Minibinder variants against a Clostridium bis(5'-nucleosyl)-tetraphosphatase

This site on the asymmetrical bis(5'-nucleosyl)-tetraphosphatase from Clostridium poses a mixed chemical problem. Nonpolar side chains lie among charged and polar ones on its helices, beside a loop and strand with exposed backbone. A binder has to cover the greasy parts without stranding polar groups away from water.

Target sequence: MDFEKSCGAVIYRMIDGNLEFLTISHRNDGHWGFPKGHMEENECEEETAVREVSEETGLLVTIINGFRESVDYLIKQETRKEVVYFLAQVQSQIVHIQVEEVADYKWSSFQQTKQLLSYKSSKEVLEKACQFIVETVKKSNEKK

Starting 70-residue minibinder: QELERRGGKLNRSERNDMADRLLNLQDFLRRRGYNPQIVNRFINRMLDIVDAYSLTPEEQEAAEAEAAAQ

Modelled complex:
Amino acid sequence: MDFEKSCGAVIYRMIDGNLEFLTISHRNDGHWGFPKGHMEENECEEETAVREVSEETGLLVTIINGFRESVDYLIKQETRKEVVYFLAQVQSQIVHIQVEEVADYKWSSFQQTKQLLSYKSSKEVLEKACQFIVETVKKSNEKK
Amino acid sequence: QELERRGGKLNRSERNDMADRLLNLQDFLRRRGYNPQIVNRFINRMLDIVDAYSLTPEEQEAAEAEAAAQ
């Protein structure tokens, strides 16, 4: 049994009255998803996510504590893949895609992002991320 | 319809859509210069109402399991 592990993040921003999520399209398969990539030997999951986000999008992010969603699936005969998604917020940083790996990017509303994402598992991660963001805002609204 | 079958409760996606709209409303009202503490309290009351009309996590999982079995 071979194992592959990738880490990435759901990236969101609040801009001009709109909650928006970042998706990218990878050149190798054309599917829309969140920035992610292969975990390296000397990295933890969070380090991998931050590095891959920076490499693919140019964004420098800090992982928000308390959100970690893992998606497991089998690829080909006996290779198991796990993708771990964290959550991060940016404010005004500009996306600069790594053109050798990333074909395009888009900031979209919750509903538009859900429609754009290629995989059902990514849509479920988006739903859970949105739920987490709402709870985070509720807690923030309770502070003076 | 489907909403009636769920006893009038919102599924996760419907809840998230309404909550998304409320977060956008919060930012809009604050940009218009309304008192932030009043706006934040109002938005939280509306989010609580949305949650009260939404499936619990257990109900959501049961509905998804039933749909997958069909």

All structures and binding changes here are computed predictions, not observations. Each mutant is made from, and compared with, the template, meaning the best design so far.

S13R/N24Y/I43V appears, in the prediction, to impair binding severely. In the template, Ser13 and Asn24 of the second helix hydrogen-bond to the target, the former to Lys114 and Glu127, the latter to the Leu19 backbone. Ile43, on the third helix, only grazes target Asn141. The mutant cannot be placed reliably, and no single change can be blamed.

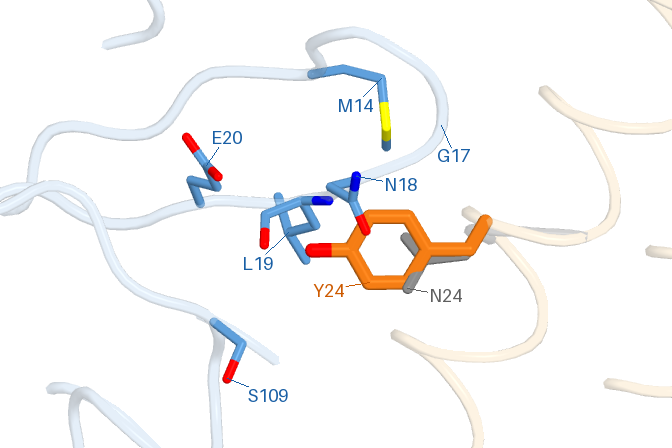
N24Y overlaid on the template's pose near target Gly17, Asn18 and Leu19, with the old side chain gray, the new one orange and target residues blue. Dashes in these pictures mark polar contacts in a single prediction; some don't hold up in repeat predictions, and the text doesn't count them.

If A19L/R31F/N40T is introduced, binding is expected to weaken greatly. Binder Ala19, Arg31 and Asn40 originally rest against target Val134, Asp16 and Asn141, respectively. No dependable complex emerges to show what their replacements do.

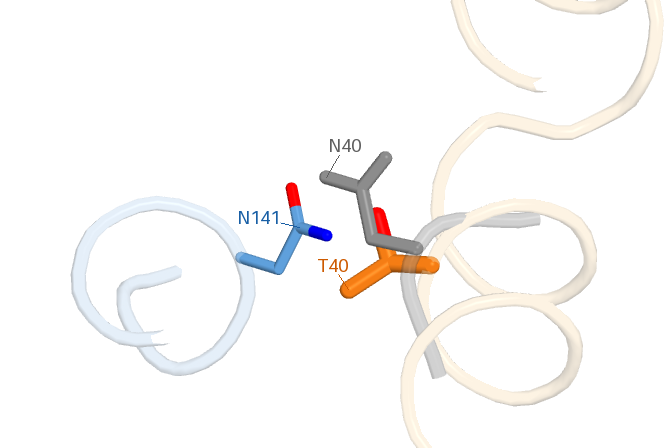
N40T overlaid on the template's pose, beside target Asn141.

The predicted effect of R12K on binding is unfavorable. On the binder's second helix, lysine keeps arginine's contact with target Glu127 and adds a salt bridge to target Glu124, while binder Asn24 gains contact with target Asn18. These gains do not explain the decline.

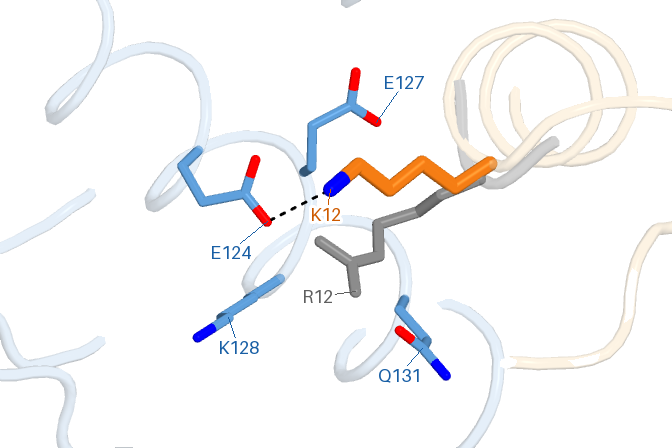
R12K with target Glu124, Glu127, Lys128 and Gln131.

With N40T alone, the modelled interaction is badly undermined. Asn40, on the binder's third helix, lies against target Asn141, whereas the mutant has no convincing bound arrangement. Threonine branches at its beta carbon, next to the backbone, which may suit this helical position poorly. This change could suffice to explain the result for A19L/R31F/N40T.

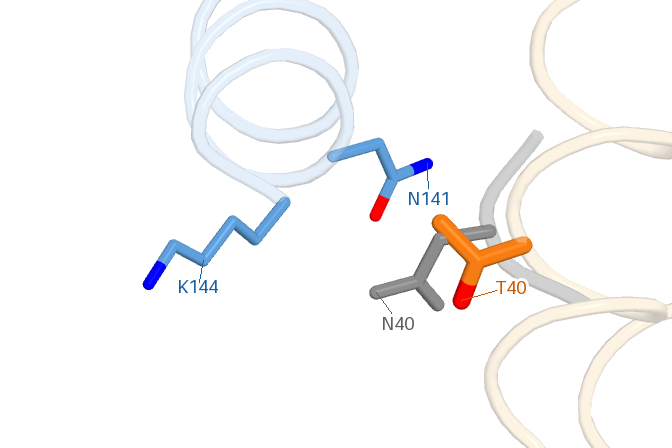
N40T with target Asn141 and Lys144.

When it comes to N24F/R31Y/N44D, predicted binding gets far worse. Besides altering two binder residues facing the target's loop, it puts a negative charge in place of third-helix Asn44, which hydrogen-bonds to target Asn141 and the Lys138 backbone. Aspartate lacks the amide's donor group, but the new geometry is uncertain and the causes are inseparable.

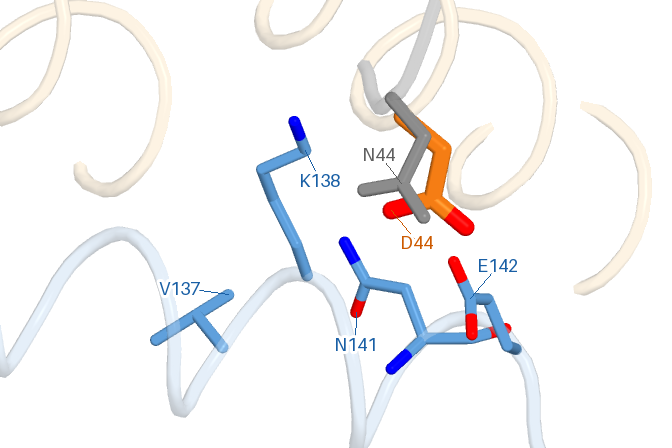
N44D overlaid on the template's pose, near target Lys138, Asn141 and Glu142.

R31S/N44W/L47H appears to impair computed binding heavily. In the template, Leu47 of the third helix covers target Val134 and Lys138, a turn from Asn44. A bulky tryptophan and a more polar histidine could disrupt this patch, although no trustworthy structure confirms it and R31S may contribute.

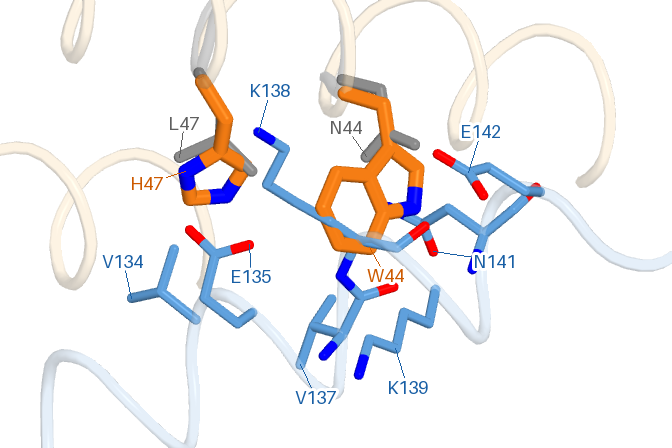
N44W/L47H overlaid on the template's pose, near target Val134, Lys138 and Asn141.

If N24M is introduced alone, binding is predicted to weaken sharply. Binder Asn24 sits against target Gly17 and bonds to the Leu19 backbone; with methionine, the binder finds no clear placement. A short amide that pairs with exposed backbone probably matters here, which also fits the mutants carrying tyrosine or phenylalanine.

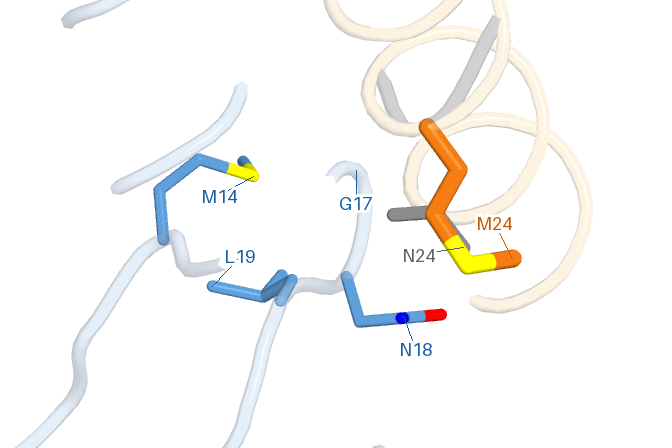
N24M overlaid on the template's pose, near target Met14, Gly17, Asn18 and Leu19.

The computed effect of N16L on binding is strongly favorable. Asn16, on the binder's second helix, hydrogen-bonds to target Glu127 but also holds its polar amide against target Phe110 and Cys130. Leucine nestles against all three and target Gln131, and better nonpolar burial plausibly outweighs the lost bonds. Nearby, binder Arg12 gains a salt bridge to target Glu127 as binder Ser13 loses its bond there, and binder Arg15 trades a salt bridge with target Glu135 for a hydrogen bond to Gln131. This mutant becomes the template.

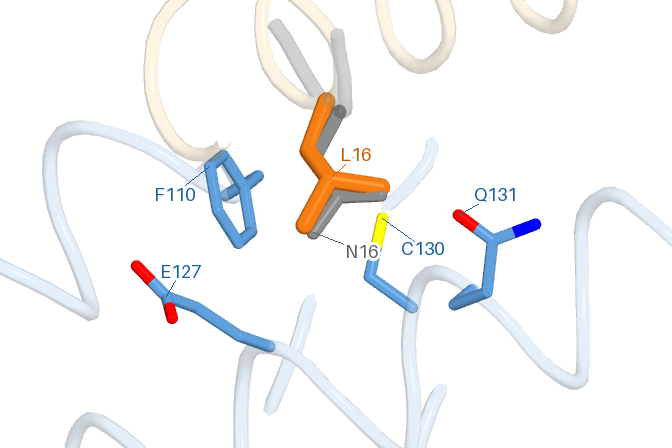
N16L with target Phe110, Glu127, Cys130 and Gln131.

Due to L23R/N24T/R31M, the predicted interaction is severely undermined. Binder Leu23 had covered target Val134 and Val137, an unpromising place for arginine's charge. Losing binder Asn24 is another possible cause, while Arg31 only skims the target's loop in this template. The mutant's own contacts remain unresolved.

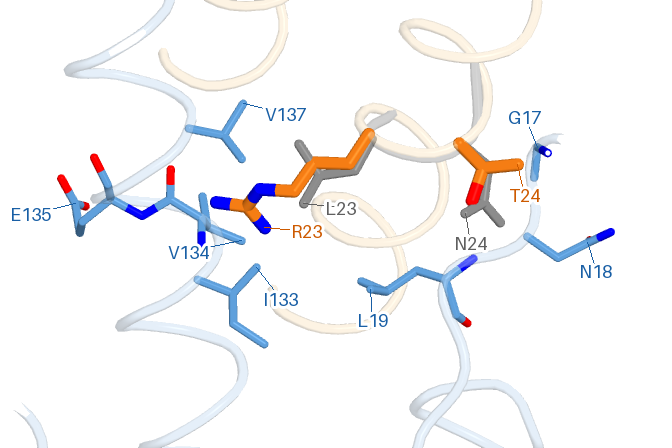
L23R/N24T overlaid on the template's pose, near target Gly17, Leu19, Val134 and Val137.

As for R41A, modelled binding stays about where it was. Neither arginine nor alanine at this third-helix position makes lasting contact with the target, which probably explains the indifference. The change is not kept.

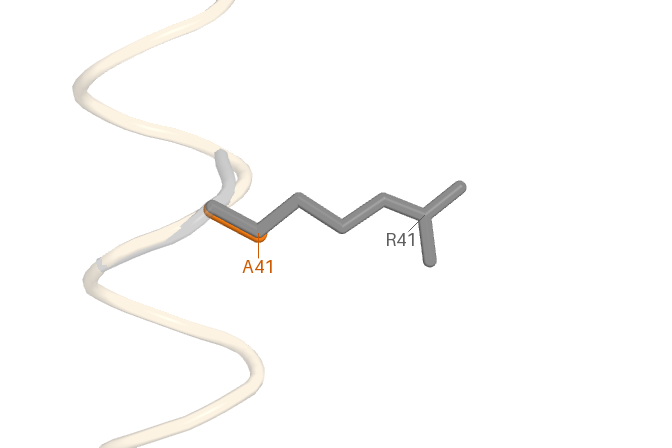
R41A, with no target residue close enough to be drawn.

L16I appears to impair predicted binding greatly. Isoleucine meets the same target residues as leucine, but contacts shift elsewhere. Binder Arg15 loses target Gln131, binder Asp20 and Leu23 leave target Phe110 and Val134 for Leu19, and binder Asp17 bonds to target Gln111. Beta branching may alter how the helix seats, so hydrophobicity alone seems insufficient.

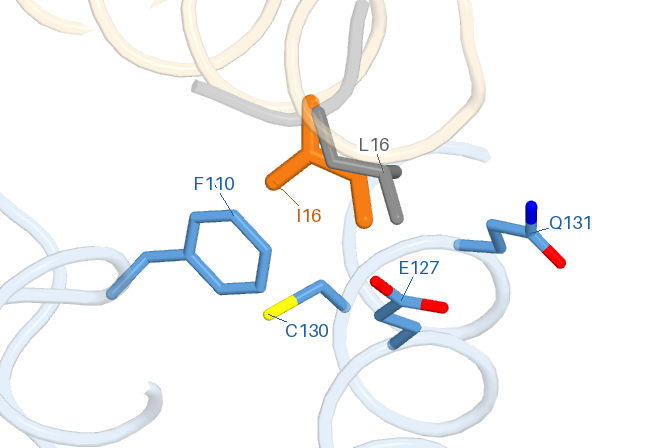
L16I with target Phe110, Glu127, Cys130 and Gln131.

If L16T is introduced, binding is expected to fall steeply. Leucine's fit against target Phe110 and Cys130 gives way to an uncertain complex. Threonine is both polar and beta-branched, combining the suspected drawbacks of asparagine and isoleucine.

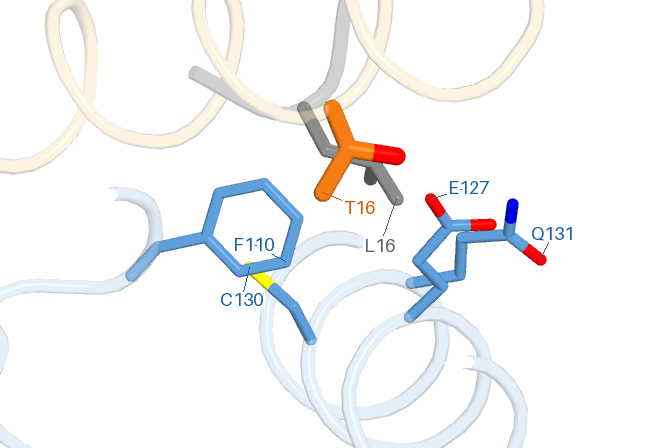
L16T with target Phe110, Glu127, Cys130 and Gln131.

The modelled effect of L23W/N24S/D27R on binding is strongly unfavorable. It enlarges binder Leu23 beside the target's valines, shortens Asn24, and reverses the charge of Asp27, which touches target Met14 and bonds to the Gly17 backbone. Any of these could be responsible, and no credible complex distinguishes them.

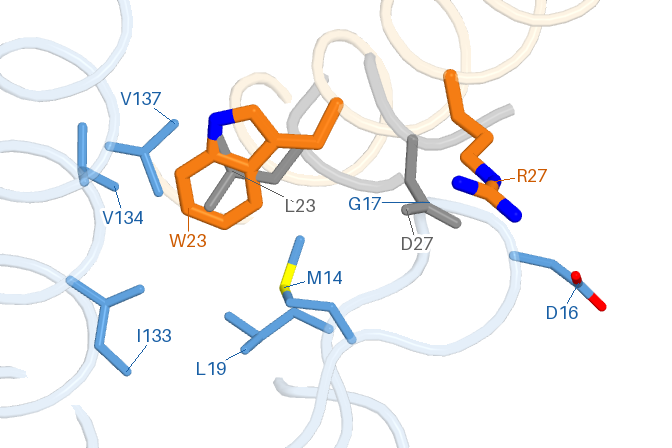
L23W/D27R with target Met14, Gly17, Val134 and Val137.

Due to Q1S/L3F/D20S, the predicted interaction is reinforced. Binder positions 1 and 3, at the chain's tip and in the first helix, make no persistent target contact before or after. On the second helix, Asp20 presses against target Phe110, whereas serine only brushes target Leu19, Phe110 and Cys130. Removing a charge from nonpolar surroundings may help, but no mutant isolates D20S. All three changes pass into the template.

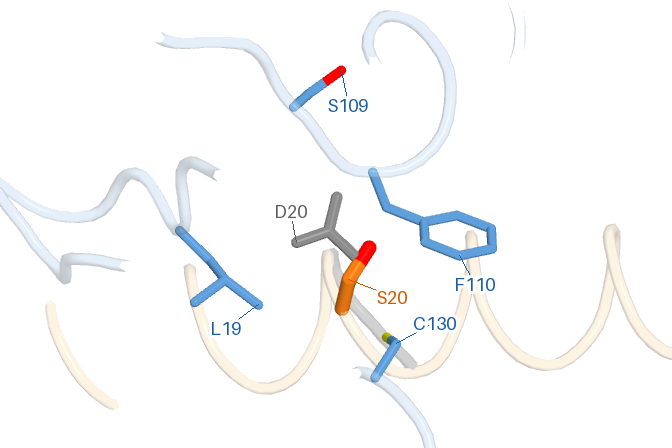
D20S with target Leu19, Ser109, Phe110 and Cys130.

When it comes to N40H, computed binding stays about the same. Histidine lies against target Asn141 as asparagine does. Neither is beta-branched, consistent with the explanation offered for threonine, though that was tried on an earlier template. Asn40 is retained.

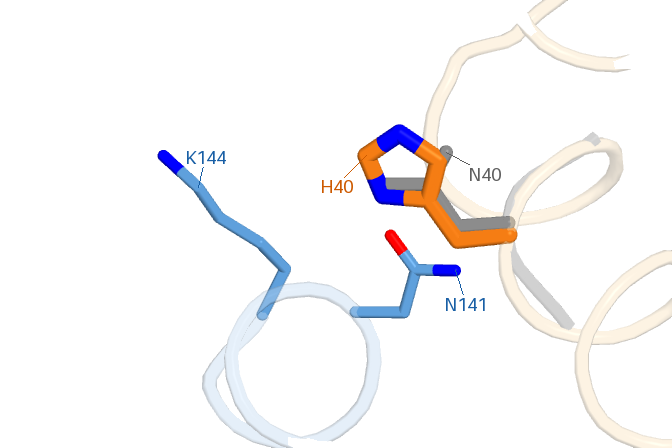
N40H with target Asn141 and Lys144.

Q26H/D27S/R31K appears to leave predicted binding essentially unchanged. On the binder's second helix, His26 preserves glutamine's hydrogen bond to target Asn141. Ser27 still touches target Gly17 but gives up the backbone bond and the Met14 contact, and Lys31 scarcely reaches target Asp16, arginine's salt-bridge partner in this template. Those contacts may be dispensable, unless the changes offset one another. The template stands.

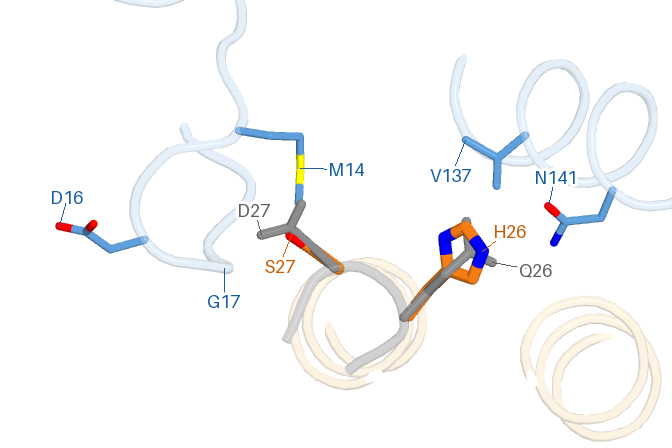
Q26H/D27S with target Met14, Asp16, Gly17 and Asn141.

If D17P/A19L/D48Y is introduced, binding is predicted to weaken. Binder Pro17 keeps aspartate's contact with target Phe110 and adds Gln111, and binder Leu19 meets target Val134 as alanine did. On the third helix, Tyr48 forfeits aspartate's salt bridge to target Lys138. Binder Ser13 also loses its bond to target Lys114, and binder Leu16 its contact with target Cys130. Helix distortion by proline or the missing charge pair could be responsible, and none of these changes is kept.

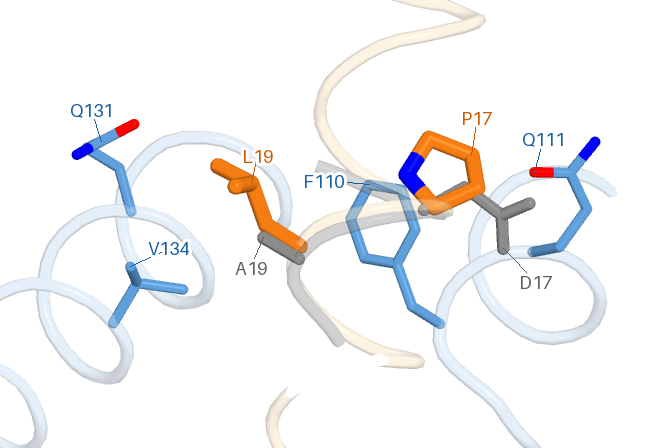
D17P/A19L with target Phe110, Gln111, Gln131 and Val134.

The best design overall carries Q1S/L3F/N16L/D20S. It has a confidently modelled interface and is predicted to bind far better than the start.

Final sequence: SEFERRGGKLNRSERLDMASRLLNLQDFLRRRGYNPQIVNRFINRMLDIVDAYSLTPEEQEAAEAEAAAQ

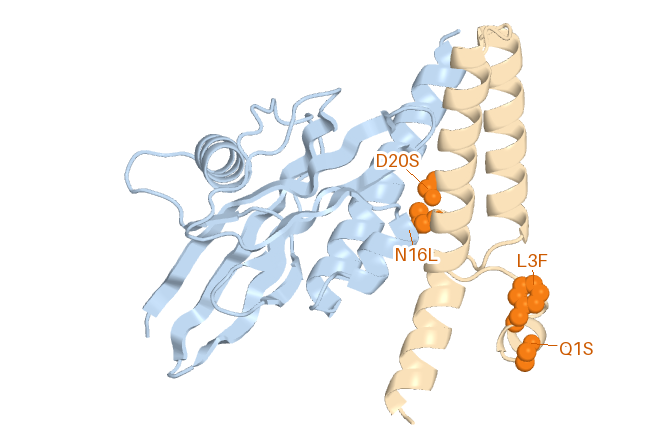
The whole final complex, with the target pale blue, the binder pale orange and side chains that differ from the start as orange spheres.

Against this target, the predictions favor a nonpolar center carried by the binder's second and third helices. The clearest preference is leucine at position 16, against target Phe110 and Cys130. Binder Ala19, Leu23 and Leu47 extend the patch over target Val134, though none is varied alone. A small, neutral residue at binder position 20 may help, with the caveat that serine arrives alongside two other changes.

Around that center, the predictions favor polar partners: Asn24 for the target's Leu19 backbone, arginine over lysine at position 12 beside target Glu127, and asparagine or histidine at position 40 beside target Asn141. Binder Asn44 and Asp48, both engaging target Lys138, look worth keeping on less direct evidence. Position 41 accepts alanine, and positions 26, 27 and 31 show some joint latitude. The modelling argues against beta branching at 16 or 40, polar residues at 16 and replacement of Asn24, and, more tentatively, against charge or extra bulk at 23 and proline within the second helix.